The target is a lipid/polyisoprenoid-binding YceI-like domain-containing protein from Roseivirga.

Target sequence: MKSSNTSLKVILTLVMLSFAVSCGSGNSESSNSDRPFNPVGKWEYKVTTDVSYGEIDISKSGNTFKAVMTTEVFGTLDLMNLKIEENVLTADLDVGGTPAIIKCEFDGDDFTGAVVAGETTFPMVGQRAGD

Starting antibody Fv, numbered sequentially along each chain: VH: EVQLQQSGPELVKPGASVKMSCKASGYTFTRHSMHWVKQKPGQGLEWIGYIDPDDGETKYNEKFKGKATLTSDKSSSTAYMELSSLTSEDSAVYYCARNNPFDYWGQGTLVTVSA VL: DIVMTQSPATLSVTPGDRVSLSCRASQSILFFLHWYRQKSHESPRLLIKYAKILESGIPSRFSGSGSGSDFTLSINSVEPEDVGVYYCQNSLGGLITFGSGTKLEIK

Predicted complex (target, then binder):
């Protein structure tokens, strides 16, 4: 897990904030931030320990989210048992035959997260993909 | 095509420092880590550390902390390694290598430390 | 640190032989094991990544197997160009360690 400093855990919550940090600009962090967080779209990620890049494509049909993770080595992985509650995504992955869990904590157009396989954690950071 | 071009051989005296370069081409420099690997003559491979050119973050093998310093320059797509306080134990070929696992390697820079 | 132990240290073979090179990690590294070949006076070359995935441009006679702590590189019919030193590499946890190498010779 790569952190710029110590293992200090900093979680930023955007859009519908119950935290005081963002009330300086009204109730929003972005130009339309009064709306609930919407994770739908494409996100670019980096696994910081390996400096490995990919994309997570989150879509919604009805009340159901789906997500697909594109990796440099293991191709395209489906996020199974996907849950997105508030600003947190969790899911199961099969990485080359190894079961893993992913957790992403979104903060506006950014997220921090990790993939956990066995006892090993692979930290990752991400941002909403540009045009 | 991906290429890593390293600076030429160095003959240096004990106690001096040397700074070598690894110029990358054929790919987006900031999207791939750059690693450095030591190989003493006739011996195996030893990982020194890496730099992430996107944000300048580094990680070192504990054996090389204080010995090696990794930097990079986005504008020239070049990674650098400086070795300080050289001794005969530092005589080796030093490779730069892209990513982990290392999919592309430079040709190596020979450092010879001689009194 | 995770220690990577390669065996044998030297392997002398005849062209056409099937060979297997062993790499063992001192603790589980899942599938985070990679193989390189270094020919005399050349840089190492990635052969196999993540235990089993053949790198682009590597001949299909090379294959990898194993997971956890025991890994094997196989060459199903050795060719003269395969002479060199083979290294395994652990990449789990952001620390990188290499095995001591297996020298493959033709004879």
């Amino acid at each position: 897990m790569k952190s710029s400093n110590t293992s200090l855990k900093v979680i930023l919550t955007l859009v519908m904030l119950s935290f005081a940090v963002s009330c300086g600009s009204g109730n929003s962090e972005s130009s339309n931030s009064d709306r609930p967080f919407n994770p739908v779209g494409k996100w670019e990620y980096k696994v910081t320990t390996d400096v490995s890049y990919g994309e997570i494509d989150i879509s919604k049909s009805g009340n159901t989210f789906k997500a697909v993770m594109t990796t440099e080595v293991f191709g395209t992985l489906d996020l199974m048992n996907l849950k997105i509650e508030e600003n947190v995504l969790t899911a199961d992955l099969d990485v080359g035959g190894t079961p893993a869990i992913i957790k992403c904590e979104f903060d506006g157009d950014d997220f921090t997260g990790a993939v956990v396989a066995g006892e090993t954690t692979f930290p990752m950071v991400g941002q909403r993909a540009g045009d | 095509e991906v290429q890593l071009q390293q600076s030429g051989p160095e003959l240096v005296k004990p106690g001096a420092s040397v700074k070598m370069s690894c110029k990358a081409s054929g790919y987006t420099f900031t999207r791939h880590s750059m690693h450095w690997v030591k190989q003493k003559p006739g011996q195996g491979l030893e990982w020194i550390g890496y730099i992430d050119p996107d944000d300048g973050e580094t990680k070192y093998n504990e054996k090389f902390k204080g010995k090696a310093t990794l930097t990079s320059d986005k504008s020239s797509s070049t990674a650098y390694m400086e070795l300080s306080s050289l001794t005969s134990e530092d005589s080796a070929v030093y490779y730069c290598a892209r990513n982990n696992p290392f999919d592309y390697w430079g040709q190596g820079t020979l450092v010879t430390v001689s009194a | 640190d995770i220690v990577m132990t390669q065996s044998p240290a030297t392997l002398s073979v005849t062209p056409g032989d099937r060979v297997s090179l062993s790499c063992r990690a001192s603790q589980s590294i899942l599938f985070f094991l990679h193989w390189y070949r270094q020919k005399s006076h050349e840089s190492p070359r990635l052969l196999i990544k993540y235990a089993k995935i053949l790198e682009s441009g590597i001949p299909s006679r090379f294959s990898g197997s194993g997971s956890g702590s025991d890994f094997t590189l196989s060459i199903n019919s050795v060719e003269p160009e395969d002479v060199g030193v083979y290294y395994c590499q652990n990449s789990l946890g952001g620390l990188i360690t290499f095995g001591s190498g297996t020298k493959l010779e033709i004879k």

Nothing here is measured at the bench; every structure and every effect on binding is a computed prediction.

Round 1 is light L30F, in CDR-L1, and this binder should hold the target far less avidly than the starting design. The leucine only grazes target A117 and T120, yet with phenylalanine the model finds no reliable binding pose. There may be too little room for a rigid ring.

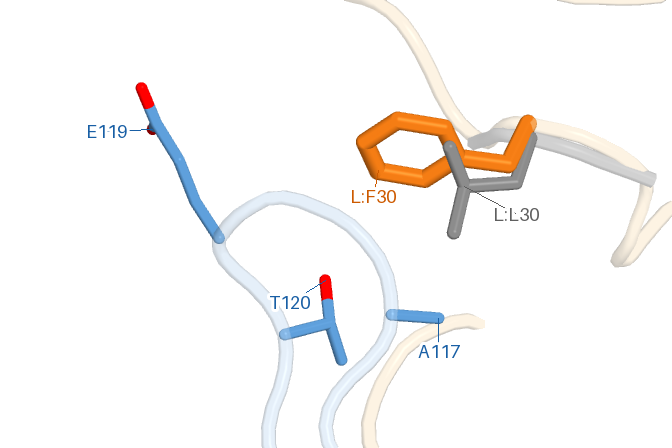
Light L30F, overlaid on the earlier pose near target A117, E119 and T120, with the old side chain gray, the new one orange and target residues blue. In every panel, a dashed line is a polar contact in that particular model; the text counts only contacts that most of the models share.

With round 2's light Y50F, in CDR-L2, the interaction is predicted to be essentially unaffected. Either ring rests against target V73 and F74, suggesting that the aromatic surface does the work and the hydroxyl adds little. The starting design remains the current lead.

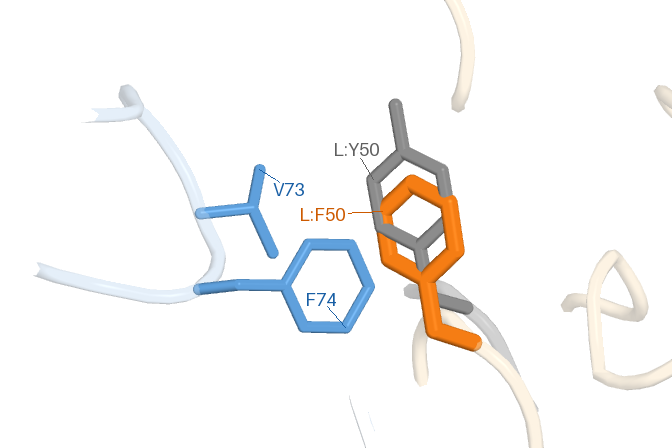
Light Y50F beside target V73 and F74.

In silico, round 3's heavy R31S, in CDR-H1, should lower affinity sharply. Arginine forms a salt bridge with target E44 and lies against target Y53. Serine has neither the charge nor the reach, which probably explains why the variant cannot be placed with confidence.

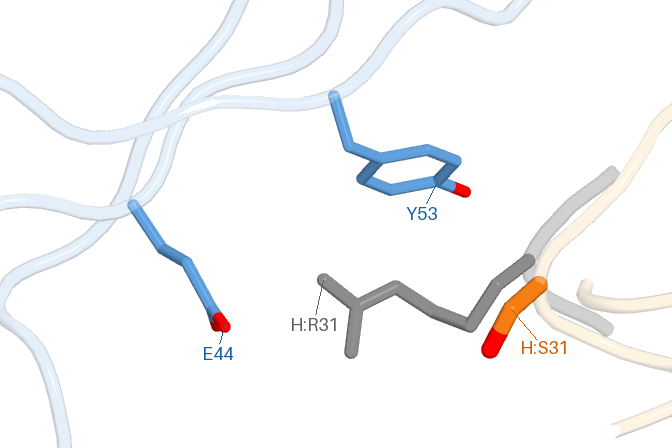
Heavy R31S, overlaid on the earlier pose, with target E44 and Y53.

Round 4, heavy S33I in the same loop, is modelled as a much weaker binder. Serine sits against target V51, while the isoleucine variant has no dependable pose. A greasier partner for valine sounds reasonable, but the branched side chain may simply not fit.

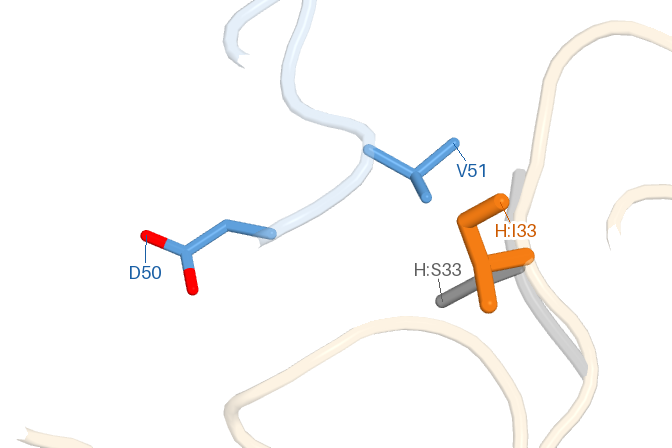
Heavy S33I, overlaid on the earlier pose, with target D50 and V51.

Once light L30S is in the sequence for round 5, predicted affinity is far lower. Leucine's faint contact with target A117 and T120 gives way to an uncertain pose. Since both a larger ring and a small polar group do badly, a medium-sized hydrophobe seems preferred, though such faint contacts hardly explain the size of the penalty.

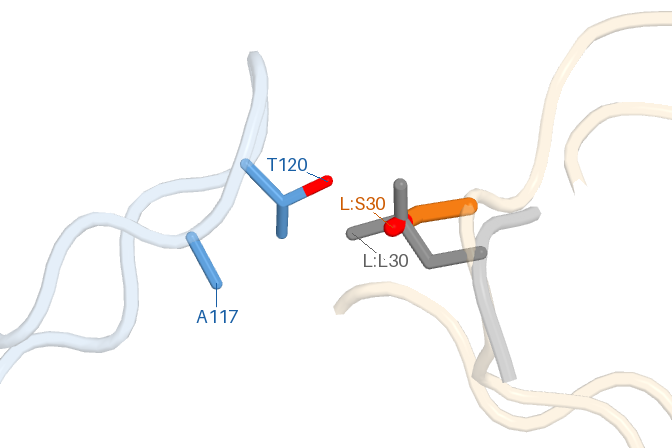
Light L30S near target A117 and T120.

In round 6, heavy S33D is expected to yield a far looser binder. Again no trustworthy pose emerges. Aspartate would bring extra bulk and a charge to where serine meets nonpolar target V51, so along with the isoleucine result it suggests a tight space.

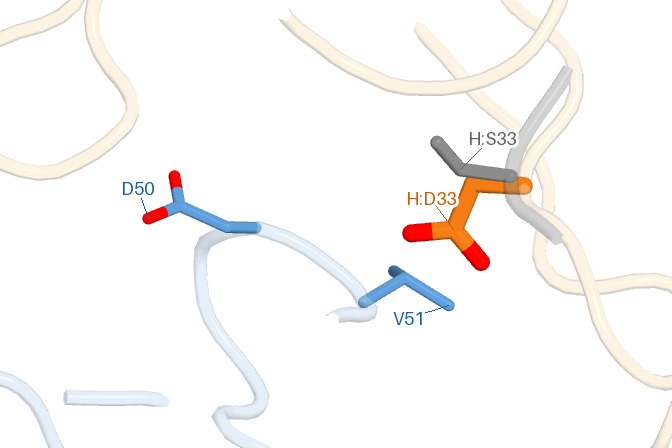
Heavy S33D, overlaid on the earlier pose, with target D50 and V51.

Round 7's binder, with light F31Y/Y50F, is predicted to bind much less avidly than the current lead. Light F31, in CDR-L1, nestles against target F74, V95 and T98, and light Y50 against target V73 and F74; the double variant has no convincing placement. Y50F alone is neutral, so suspicion falls on F31Y, whose hydroxyl may be unwelcome in this largely hydrophobic patch.

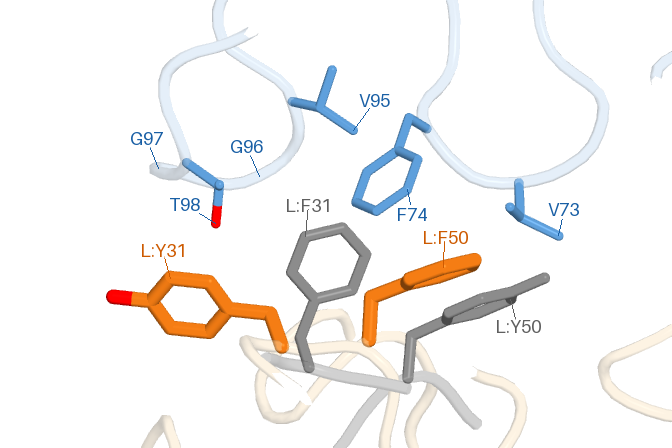
Light F31Y/Y50F with target V73, F74, V95 and T98.

Under round 8's heavy R31Y, the modelled interaction is strongly disfavoured. Tyrosine could in principle lean on target Y53 as arginine does, but it cannot form the salt bridge to target E44, and the pose becomes uncertain. With both small and large neutral replacements faring badly, the positive charge looks important.

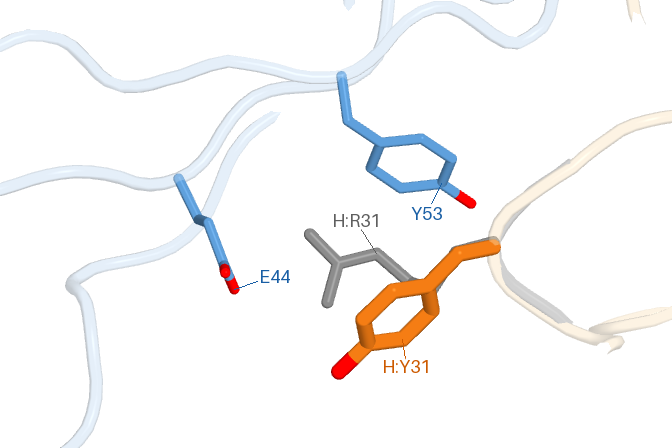
Heavy R31Y, overlaid on the earlier pose, with target E44 and Y53.

Round 9 is heavy S33T/E57D, which in silico should lower affinity. Heavy S33 touches target V51, heavy E57 in CDR-H2 has no lasting contact, and the variant cannot be reliably positioned. Threonine's extra methyl fits the crowding idea, but the two swaps cannot be separated. The starting design is still the current lead.

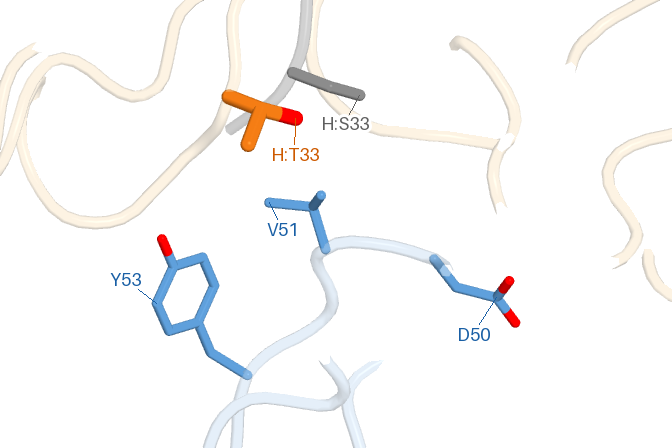
Heavy S33T with target D50, V51 and Y53.

Round 10, light G93L in CDR-L3, is a stronger predicted binder and becomes the current lead. Glycine makes no consistent contact, whereas leucine reaches target T49, T120 and F122. The pose shifts, with light G94 gaining a backbone hydrogen bond to target D50 and light L92 letting go of target T120. Burying more nonpolar surface is the likely benefit.

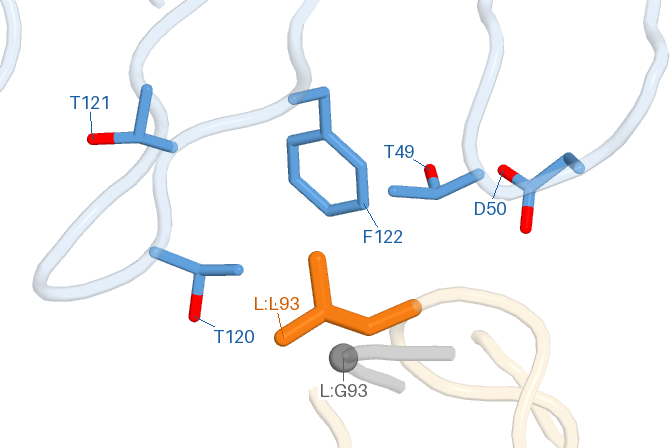
Light G93L with target T49, D50, T120, T121 and F122.

With light L93N in place for round 11, computed affinity is far lower. Leucine's packing on target T49, T120 and F122 dwindles to a brush with T120 and T121. The pose moves again: light L92 trades target F122 for T120, and light G94 loses its hydrogen bond to target D50. Asparagine is close to leucine in shape, so polarity is the probable problem.

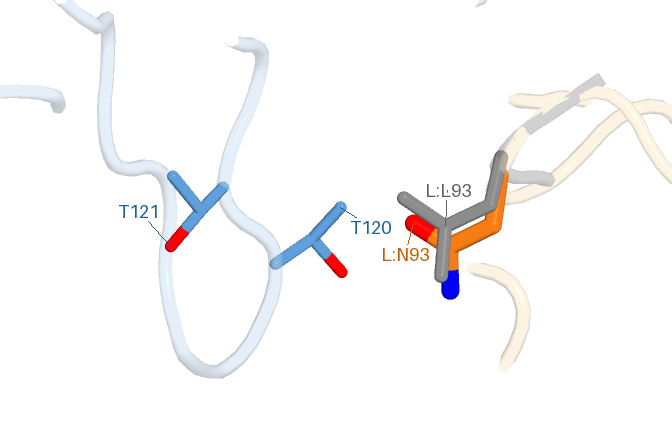
Light L93N near target T120 and T121, with the old binder overlaid on the new pose.

Light L93H, applied in round 12, is predicted to give a much looser binder. Histidine keeps the contact with target T120 but loses those with T49 and F122. Like asparagine, it appears too polar to stand in for leucine, so light L93 stays.

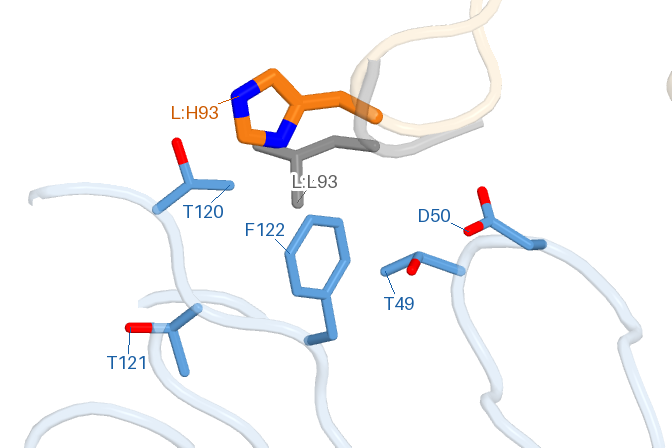
Light L93H with target T49, D50, T120, T121 and F122.

Round 13's binder, with heavy H32K in CDR-H1, is expected to bind far more avidly and takes over as the current lead. Histidine has no stable contact, while lysine just reaches target E72. Attraction between opposite charges is a plausible reason, although so marginal a contact does not fully account for so large a gain.

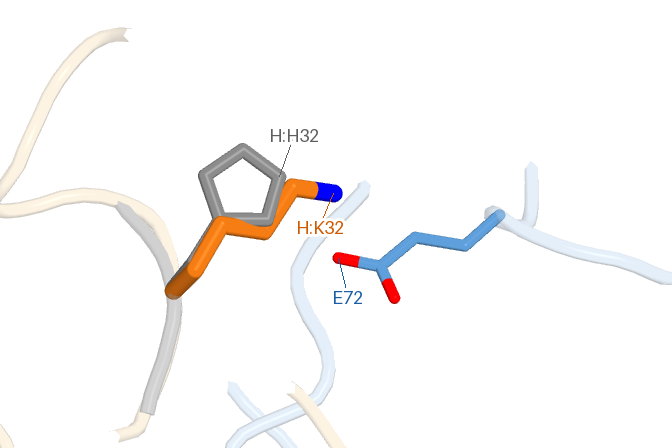
Heavy H32K near target E72.

Round 14 combines heavy D52E/light L92D, and the predicted interaction is heavily disfavoured. Heavy D52, in CDR-H2, forms a salt bridge with target K46, touches V51 and hydrogen-bonds to Y53, while light L92, in CDR-L3, leans on target F122. The variant has no credible pose. Glutamate may be too long for that network, and aspartate is a poor partner for a phenyl ring; either or both could be responsible.

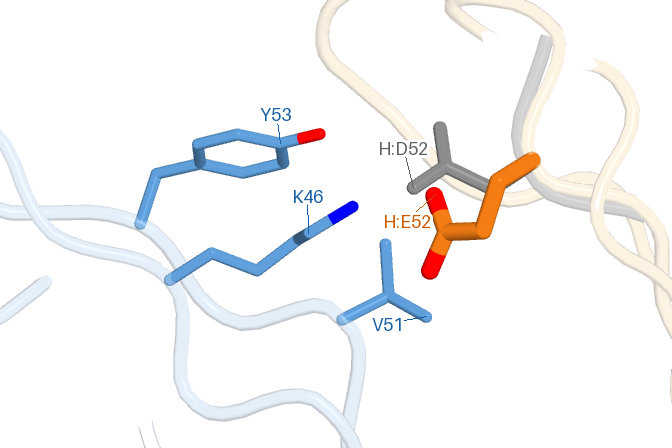
Heavy D52E, overlaid on the earlier pose, with target K46, V51 and Y53.

By computation, round 15's heavy K59T/P101A should raise affinity, and both swaps join the current lead. Heavy K59, in CDR-H2, only skims target T49, and threonine makes no persistent contact. Neither does proline or alanine at heavy 101, in CDR-H3.

The other changes are indirect. Heavy D54 gains a salt bridge to target K46, and heavy N100 a hydrogen bond to the backbone of target T49. Meanwhile heavy Y50 comes off target V51, and light G94 loses its bond to target D50. The loops may be settling differently, but neither swap can take the credit alone.

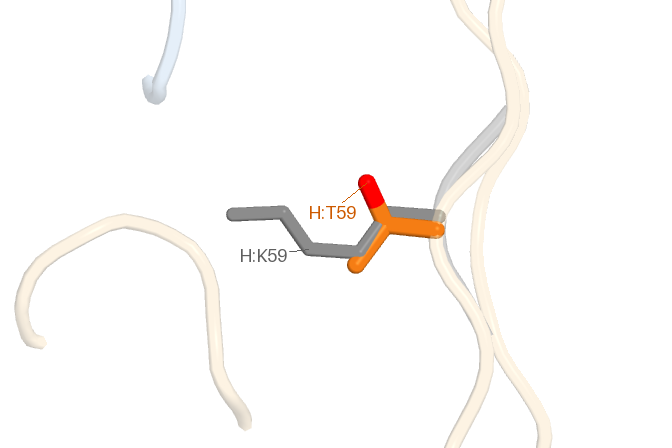
Heavy K59T, with the old binder overlaid on the new pose and no target residue near enough to draw.

Round 16, heavy D55G in CDR-H2, is modelled as a roughly equally effective binder. Aspartate's salt bridge to target K46 disappears, and glycine offers no replacement. Heavy D52 and D54 already pair with that lysine, which may make D55 redundant. The swap is not carried forward.

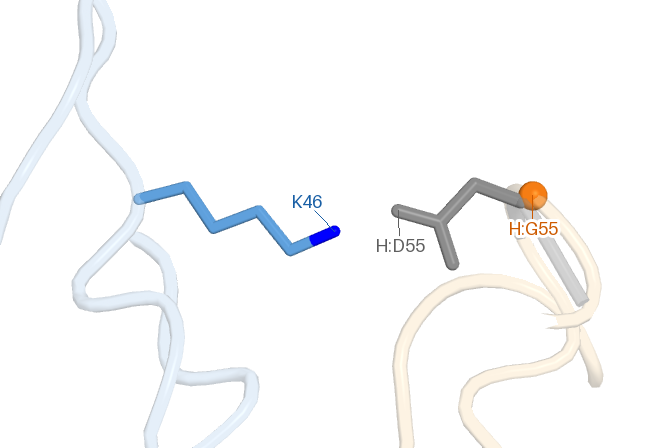
Heavy D55G near target K46.

The best design overall is the one from round 15, carrying light G93L and heavy H32K/K59T/P101A. It is predicted to bind far better than the start, with a confidently modelled interface in which heavy K32 forms a salt bridge with target E72.

Final sequence: VH: EVQLQQSGPELVKPGASVKMSCKASGYTFTRKSMHWVKQKPGQGLEWIGYIDPDDGETTYNEKFKGKATLTSDKSSSTAYMELSSLTSEDSAVYYCARNNAFDYWGQGTLVTVSA VL: DIVMTQSPATLSVTPGDRVSLSCRASQSILFFLHWYRQKSHESPRLLIKYAKILESGIPSRFSGSGSGSDFTLSINSVEPEDVGVYYCQNSLLGLITFGSGTKLEIK

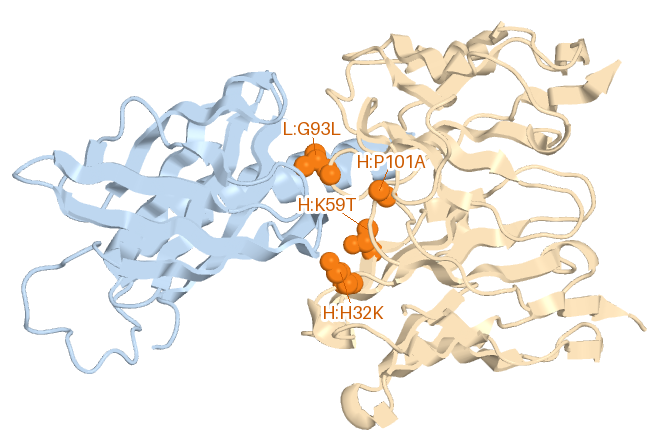
The whole final complex, with the target pale blue, the binder pale orange and side chains that differ from the start as orange spheres.

On the heavy chain, the predictions favour complementary charges: R31 for target E44, K32 for target E72, and aspartates at 52 and 54 around target K46, with heavy D55 apparently optional. They also favour a small serine at heavy 33 against target V51, and the best model has heavy N100 bonding to the backbone of target T49.

On the light chain, they favour hydrophobic packing. Light L30, F32, L92 and L93 gather around target F122, while light F31 and Y50 cover the patch formed by target V73, F74, V95 and T98. Phenylalanine serves about as well as tyrosine at light 50.

The predictions argue against neutralising heavy R31, enlarging heavy S33, putting a ring or a small polar residue at light 30, and making light 93 polar. Light F31Y, light L92D and heavy D52E also deserve caution, although each appears only alongside another swap.